The target is a serine/threonine protein kinase from Chitinophaga, and the sequence shown may be only one domain of it.

Target sequence: MTENNIICPGCKLHLAYQQLAPSERYNASGECLELFNQLSSRTFAFKHPDFHHQLSVDAYGAQHAGGVSRTVTTVFALIGLYLALEKNYTGRQVQHIHSIIPRQSWEALTPPPAPAGSITVADVLKATTEEELYAAMKKWAQSVWDSWQVYHDWVKEKTAPYI

Starting binder sequence: MKLLKFVADEIRYIEREGGLSEKEVEFAKELIERIEDFIKNKYSKEELKKALKRAREADKKMEDNPDAFQKLSYNAFQAIDIYINALQAAISQ

Here is the predicted structure of the unmutated complex.
């Protein structure tokens, strides 16, 4: 039994400390990133033609903004969440939109107060079937997207030329 | 090692369909070749950990030049992220 917990800076999940290095790409503890790695193992293994993994990347990225996370990661995660949740795009369709948005320098965003969203990867991992996992991922993504409400109109504006 | 094959296929999709520059395509092909080598030579968890350490070191060097990083296409950045994710996930299995 570990004697200490760590709190993930992005999602505020309380996890047993395992001496894992913090994420180099997300505002996340290594223990939280390990949970995301477990989720990724399941989503990649499904090989779903719609690329369901994309939704998990966008939800995780938007939930773990700030800190070492790059602005482009946050912007594209939010665009992906908008497309998936409000426009019913598949992961492949999100990838396509991501591919046609021109390279540019993005202004820094102010993340909502942590935690961004009420649902975490730990909740999603409780799902046992592919269908249940995807449903849980959508609820997770919706929770994160709702926490970014201040930026919803901005995201819609930035995305509109490409849809 | 099944996980690594799925990831190589996804990076290959990005290489072909991701709107990458010519230099970024070359980089994505290098990632695919490394994954295929890991599979062909049946890298152990310890060998995958060494590969992950090298990937993190290269990523750190890129982070030290943030203007260059912000000019990458998002899908090139995503290929790097998927590669690192895959190594971490394979080590955890």
């Amino acid at each position: 039994m570990t004697e200490n917990n760590i709190i993930c800076p992005g999602c505020k999940l309380h996890l047993a400390y395992q001496q894992l290095a913090p994420s180099e790409r997300y505002n996340a503890s290594g223990e939280c990133l390990e949970l995301f790695n477990q989720l990724s193992s399941r989503t990649f293994a499904f090989k779903h033609p719609d690329f369901h993994h994309q939704l998990s990347v966008d939800a995780y990225g938007a939930q773990h903004a700030g800190g070492v996370s790059r602005t482009v990661t946050t912007v594209f995660a939010l665009i992906g969440l908008y497309l998936a949740l409000e426009k019913n795009y598949t992961g492949r369709q999100v990838q396509h939109i991501h591919s046609i948005i021109p390279r540019q320098s993005w202004e820094a965003l102010t993340p909502p107060p942590a935690p961004a969203g009420s649902i975490t990867v730990a909740d999603v991992l409780k799902a046992t079937t592919e269908e249940e996992l995807y449903a849980a991922m959508k609820k997770w993504a919706q929770s994160v997207w709702d926490s970014w409400q201040v930026y919803h109109d901005w995201v819609k504006e930035k995305t509109a030329p490409y849809i | 090692m099944k996980l690594l094959k799925f990831v190589a296929d996804e990076i290959r999709y990005i290489e072909r369909e991701g709107g990458l520059s010519e230099k970024e395509v070359e980089f994505a092909k290098e990632l695919i070749e490394r994954i295929e080598d890991f599979i062909k030579n049946k890298y152990s968890k310890e060998e995958l950990k060494k590969a992950l350490k090298r990937a993190r070191e290269a990523d750190k060097k890129m982070e030290d030049n943030p203007d260059a990083f912000q000019k990458l296409s998002y899908n090139a950045f995503q290929a790097i992220d998927i590669y690192i994710n895959a190594l971490q996930a394979a080590i955890s299995q």

Both the structures and the binding outcomes described here are computed, by modelling each interface and judging it; nothing was measured.

Take the starting binder as the first reference. What happens if Asn85, on the binder's helix 4, becomes threonine (N85T)? Predicted binding is essentially unchanged, so the reference stays. Asn85 only grazes the target's Phe36, Asn37 and Ser40, whereas Thr85 rests against target Phe44. Elsewhere, binder Glu10 loses its hydrogen bond to target Gln95. The small gain and the small loss may simply offset each other.

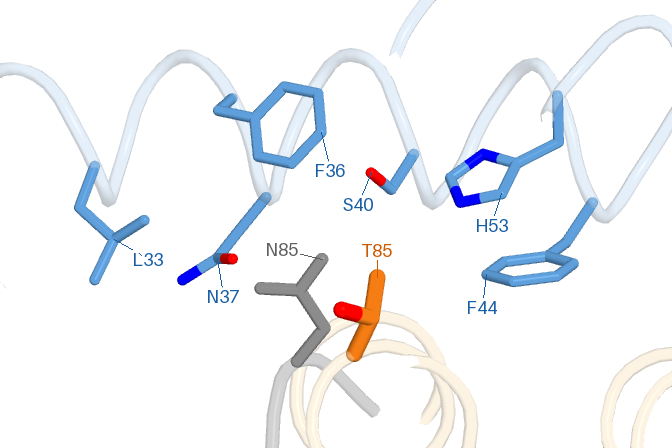
N85T, with the old side chain in gray, the new one in orange and target residues including Phe36, Asn37, Ser40 and Phe44 in blue. The close-ups each come from a single predicted structure, whose polar contacts are dashed; some don't hold up in repeat predictions, and the text doesn't count them.

Could a new negative charge in a loop help, alongside an added hydroxyl on helix 4? This trial joins S21E and F69Y. The calculation sees no real difference, and the reference is kept. Ser21 lies close to target Arg103 without engaging it, while Glu21 forms a salt bridge there. Tyr69 keeps the contact Phe69 had with target Arg70. Binder Glu24 already pairs with Arg103, which may be why a second acid adds little.

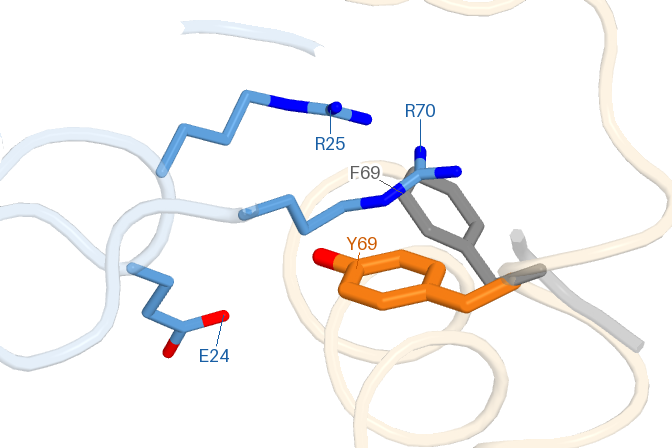
F69Y, shown with target residues Glu24, Arg25 and Arg70.

Back at position 85, would an even smaller polar residue do (N85S)? It ranks level with the reference, which again stands. Ser85 touches only target Asn37, and lightly, and the Glu10 hydrogen bond to Gln95 is lost here too. Since Asn85 made only slight contacts to begin with, this position probably carries little of the predicted binding.

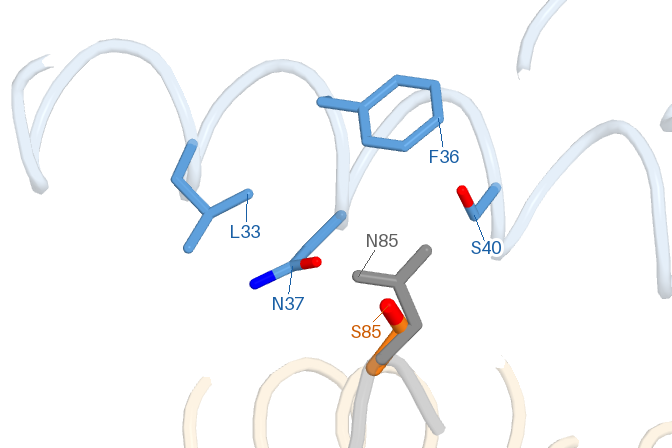
N85S, shown with target residues Leu33, Phe36, Asn37 and Ser40.

What if Tyr13, on the binder's helix 1, gives up its aromatic ring for a glutamine (Y13Q)? This substitution is expected to hurt, and it is not carried forward. Tyr13 lies against target Arg92; with Gln13, the model finds no reliable placement for the complex. A likely reason is that glutamine lacks the broad aromatic face that can rest against an arginine side chain.

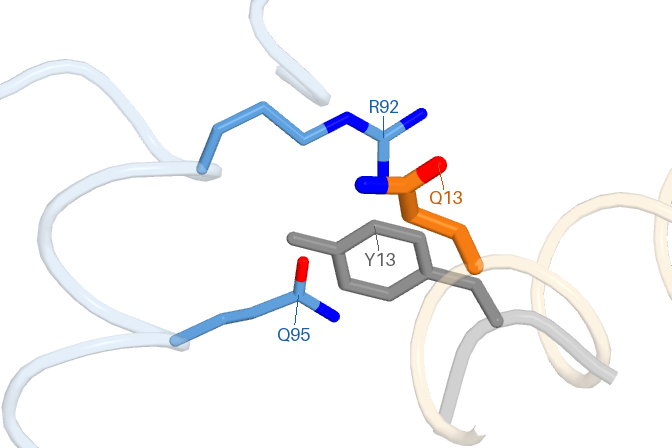
Y13Q, shown with target residues Arg92 and Gln95.

One helical turn earlier sits Glu10. Can it be trimmed to alanine (E10A)? Predicted affinity is far lower, and the reference remains. Glu10 forms a salt bridge with target Arg92, a hydrogen bond with Gln95 and a contact with Phe51. Alanine has neither the charge nor the length to replace these, which probably explains why the modelled pose is no longer dependable.

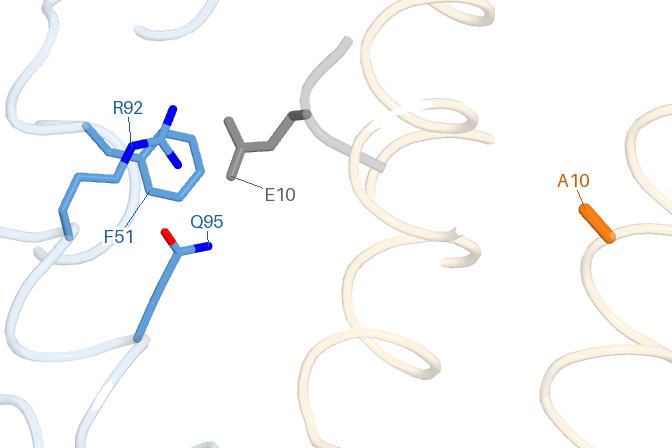
E10A, laid onto the earlier design's pose, with target residues Phe51, Arg92 and Gln95.

Next, how does the binder take two reductions at once, a shorter acid on helix 2 (E24D) and the loss of a ring on helix 4 (F77A)? The pair is disfavored by the calculation, and neither change is kept. Binder Glu24 pairs with target Arg103, and Phe77 lies against target Arg70; the variant has no trustworthy pose in which to look for either contact. A shorter acid and a missing ring could each weaken the hold on these arginines, but the trial can't say which matters more.

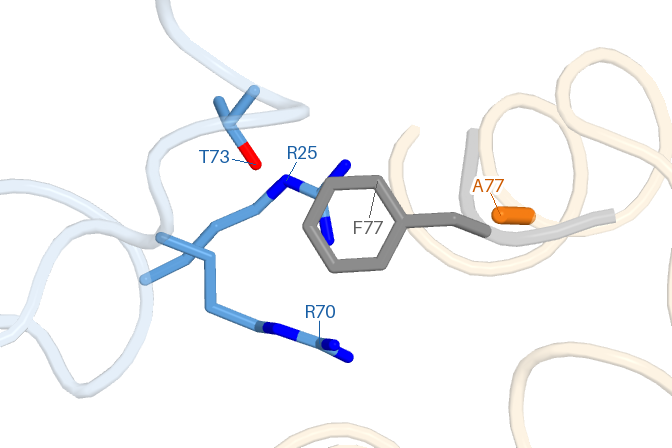
F77A, shown with target residues Arg25, Arg70 and Thr73.

Suppose helix 1 changes in two places, with Leu3 cut to alanine (L3A) and Glu10 reversed in charge to lysine (E10K). Does the binder cope? It ranks far lower, so the reference holds. Leu3 covers target Ser41 and Phe44, and Glu10 is the partner of Arg92. A lysine facing that arginine should repel it, which fits the loss of a reliable pose, although the share due to L3A remains unknown.

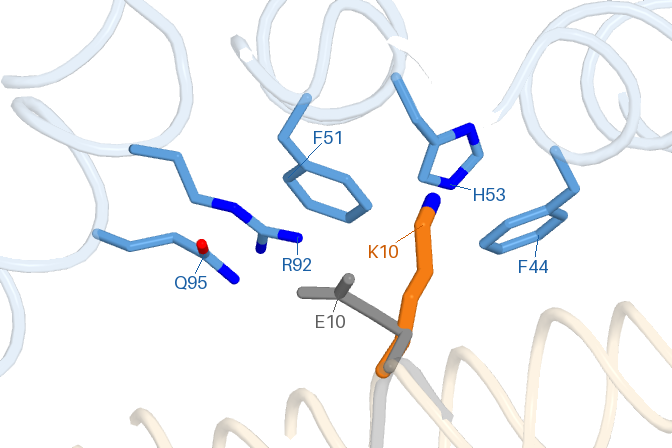
E10K, laid onto the earlier design's pose, with target residues Phe44, Phe51, His53, Arg92 and Gln95.

Now shrink a large aromatic on helix 1 (F6A) and place a positive charge on helix 4 (I84K). Is that a fair exchange? Predicted binding is improved, and the binder with Ala6 and Lys84 becomes the reference. Phe6 had covered target Phe44, Ala45 and Lys47; Ala6 keeps only Phe44. Ile84 hardly met target Arg25, while Lys84 forms a salt bridge with target Glu24, despite having Arg25 nearby. Binder Arg56 now pairs with Glu24 as well. Opposite charges meeting at Glu24 may account for part of the gain, but the two substitutions were not separated.

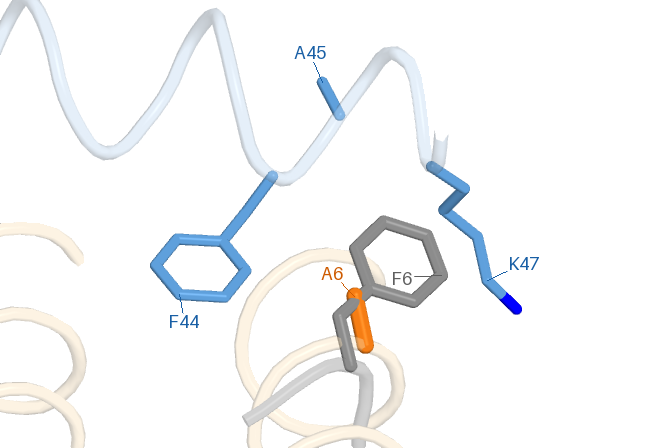
F6A, shown with target residues Phe44, Ala45 and Lys47.

If glutamine was too little at position 13, is a larger aromatic better than tyrosine (Y13W)? The calculation says no: the variant ranks lower and is set aside. Trp13 keeps the contact with target Arg92 and adds one with Gln95, yet binder Arg56 loses its hydrogen bonds to the target backbone at Ala21 and Pro22. The bulkier ring may fit less comfortably here.

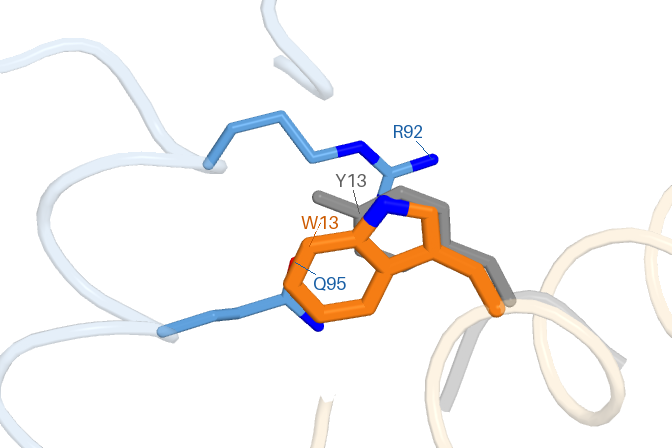
Y13W, shown with target residues Arg92 and Gln95.

On helix 4, what follows from swapping a lysine for an aromatic (K71Y) while a phenylalanine becomes a small polar residue (F77S)? Together they are expected to help, and both join the reference. Lys71 had a hydrogen bond from its backbone to target Arg103; Tyr71 only brushes that arginine. Phe77 had rested against target Arg25, and Ser77 hardly reaches it. Meanwhile, binder Tyr74 gains a hydrogen bond to target Asp58 and a contact with Thr73. Better placement of Tyr74 is a possible reason, though the credit can't be divided between the two changes.

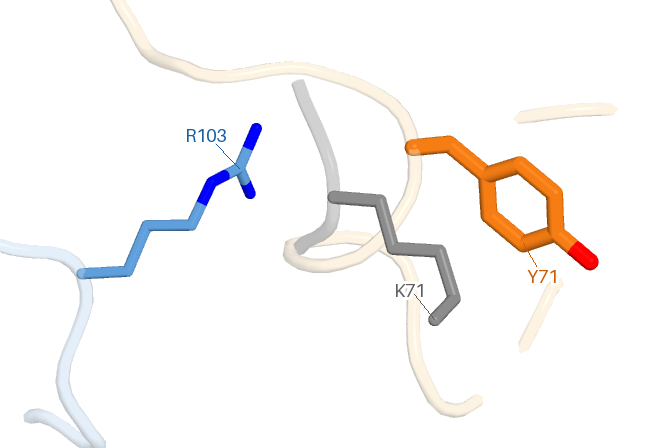
K71Y, shown with target residue Arg103.

With Ser77 in place, would more greasy character on helix 4 add anything, as S77A plus D81M? Predicted affinity is about the same, and the reference stays. Ala77 sits more firmly against target Arg25. Asp81 gives up its hydrogen bond to target Tyr26, while Met81 touches both Tyr26 and Arg25. Added contact surface may be making up for the lost polar bond.

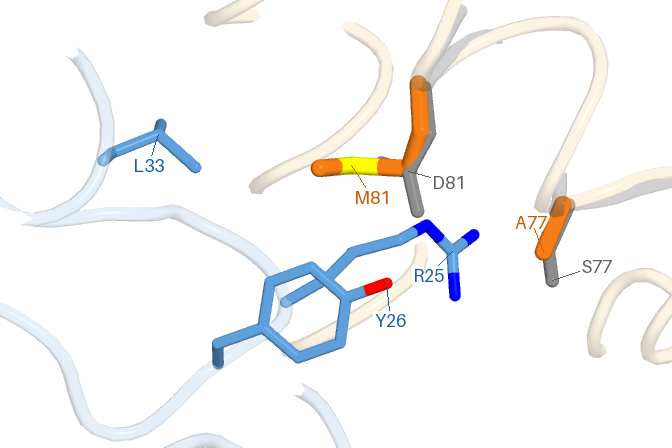
D81M and S77A, shown with target residues Arg25, Tyr26 and Leu33.

What about replacing two polar side chains on the same helix with greasy ones, N75M and Q78L? Predicted binding is greatly reduced, and both are dropped. Met75 gains a firmer contact with target Ser99, but Leu78 meets Val57 only loosely where Gln78 had rested against it. Tyr74 also loses its hydrogen bond to Asp58. Greasy side chains may suit this partly polar surface poorly, though the trial does not show which one does the harm.

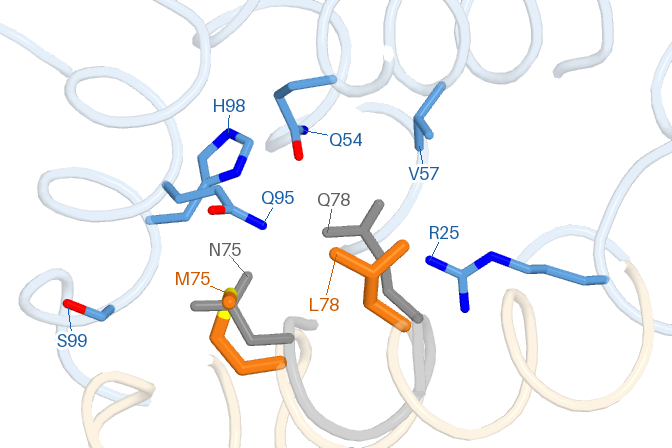
N75M and Q78L, shown with target residues including Gln54, Val57, Gln95 and Ser99.

Can a helix afford to lose a side chain entirely, as in Q70G at the start of helix 4? Here it ranks higher, and Gly70 enters the reference. Gln70 made only slight contact with target Arg103; Gly70 lies lightly near Val72, Phe76 and Arg103. The whole pose shifts, bringing Leu3 against target Asn37 and Ser40 and the backbone of binder Gly19 into a hydrogen bond with Arg103. Removing bulk may allow this closer arrangement.

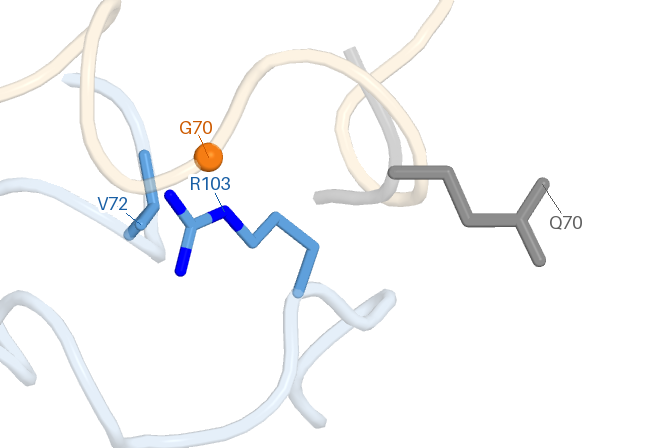
Q70G, with the old binder laid onto the new pose, and target residues Val72 and Arg103.

Does a charge reversal matter where the binder has no steady contact with the target? Lys23, on helix 2, becomes glutamate (K23E). Predicted binding is reduced, and the lysine stays. Neither side chain holds a lasting contact with the target, so the contacts don't explain the drop.

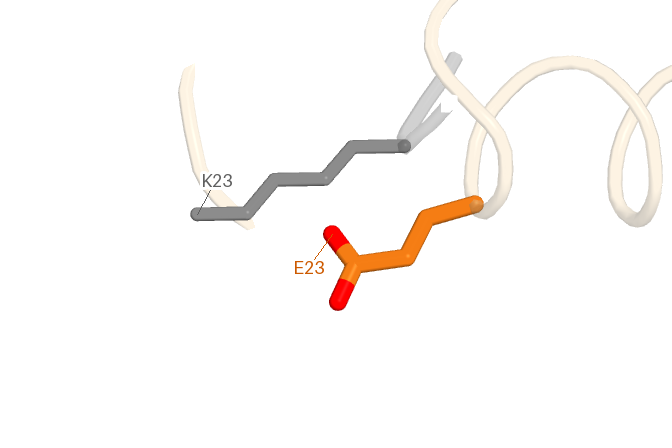
K23E, where no target residue is close enough to be drawn.

Finally, can a loop glycine be turned into a contact residue (G18Y), with F69Y made alongside? The pair is disfavored by the calculation, and the reference is unchanged. Gly18 has no steady contact, whereas Tyr18 hydrogen-bonds to target Gln95 and also touches His96 and Ser99. Phe69 had only grazed Arg103, and Tyr69 holds nothing steadily. Binder Tyr71 loses its contact with target Phe76, so the new tyrosine may come at the expense of an existing one.

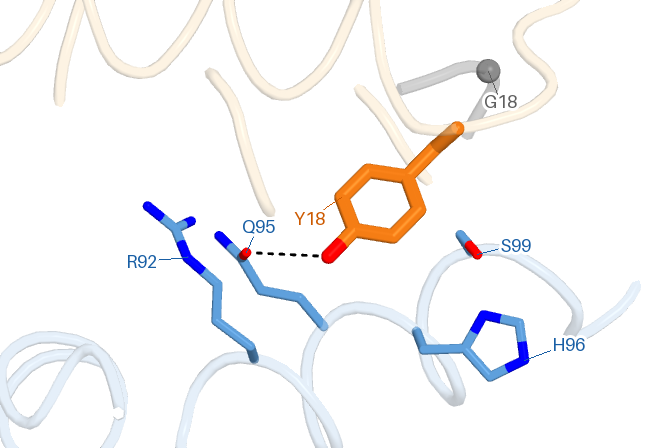
G18Y, shown with target residues Arg92, Gln95, His96 and Ser99.

The overall best is therefore the reference carrying F6A, I84K, K71Y, F77S and Q70G. It is predicted to bind far better than the starting binder, with a confidently modelled interface.

Final binder sequence: MKLLKAVADEIRYIEREGGLSEKEVEFAKELIERIEDFIKNKYSKEELKKALKRAREADKKMEDNPDAFGYLSYNASQAIDIYKNALQAAISQ

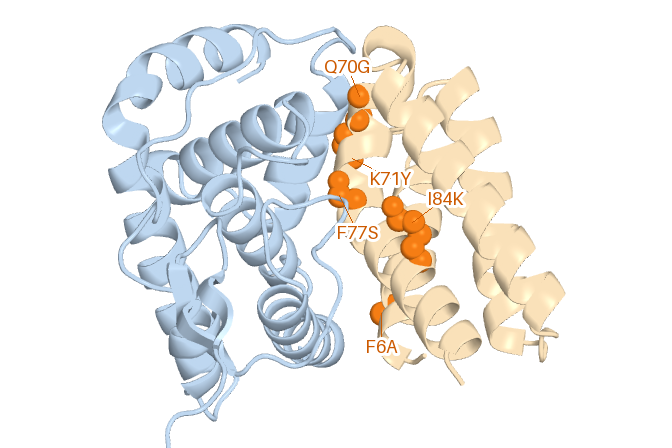
The whole final complex, with the target in pale blue, the binder in pale orange and the side chains that differ from the start as orange spheres.

What do the predictions favor against this target? Above all, an acid at binder position 10, facing target Arg92 and Gln95: removing it alone is costly, and reversing its charge alongside L3A is too. Next to it, position 13 favors tyrosine over both glutamine and tryptophan.

The target's other arginines also call for acids. In the final model, binder Glu24 pairs with Arg103, Asp59 with Arg25 and Arg70, and Glu63 with Arg70. Target Glu24 wants the opposite, and Lys84 and Arg56 supply it.

Around target Phe44, modest greasy side chains at positions 3, 6 and 7 appear to be enough; alanine at 6 was accepted, though only together with I84K. On helix 4, Tyr71 and Tyr74 line a patch that includes Phe76 and His98, while Gln78 reaches Ser40 and His53. Glycine at 70 is favored on its own evidence.

Avoid losing the charge at position 10, and be wary of greasy replacements at 75 and 78, which were tested only as a pair. Position 85 tolerates asparagine, serine or threonine. Last, new contacts alone are no guarantee: Trp13 gained one and still ranked lower, as did Tyr18 when combined with F69Y.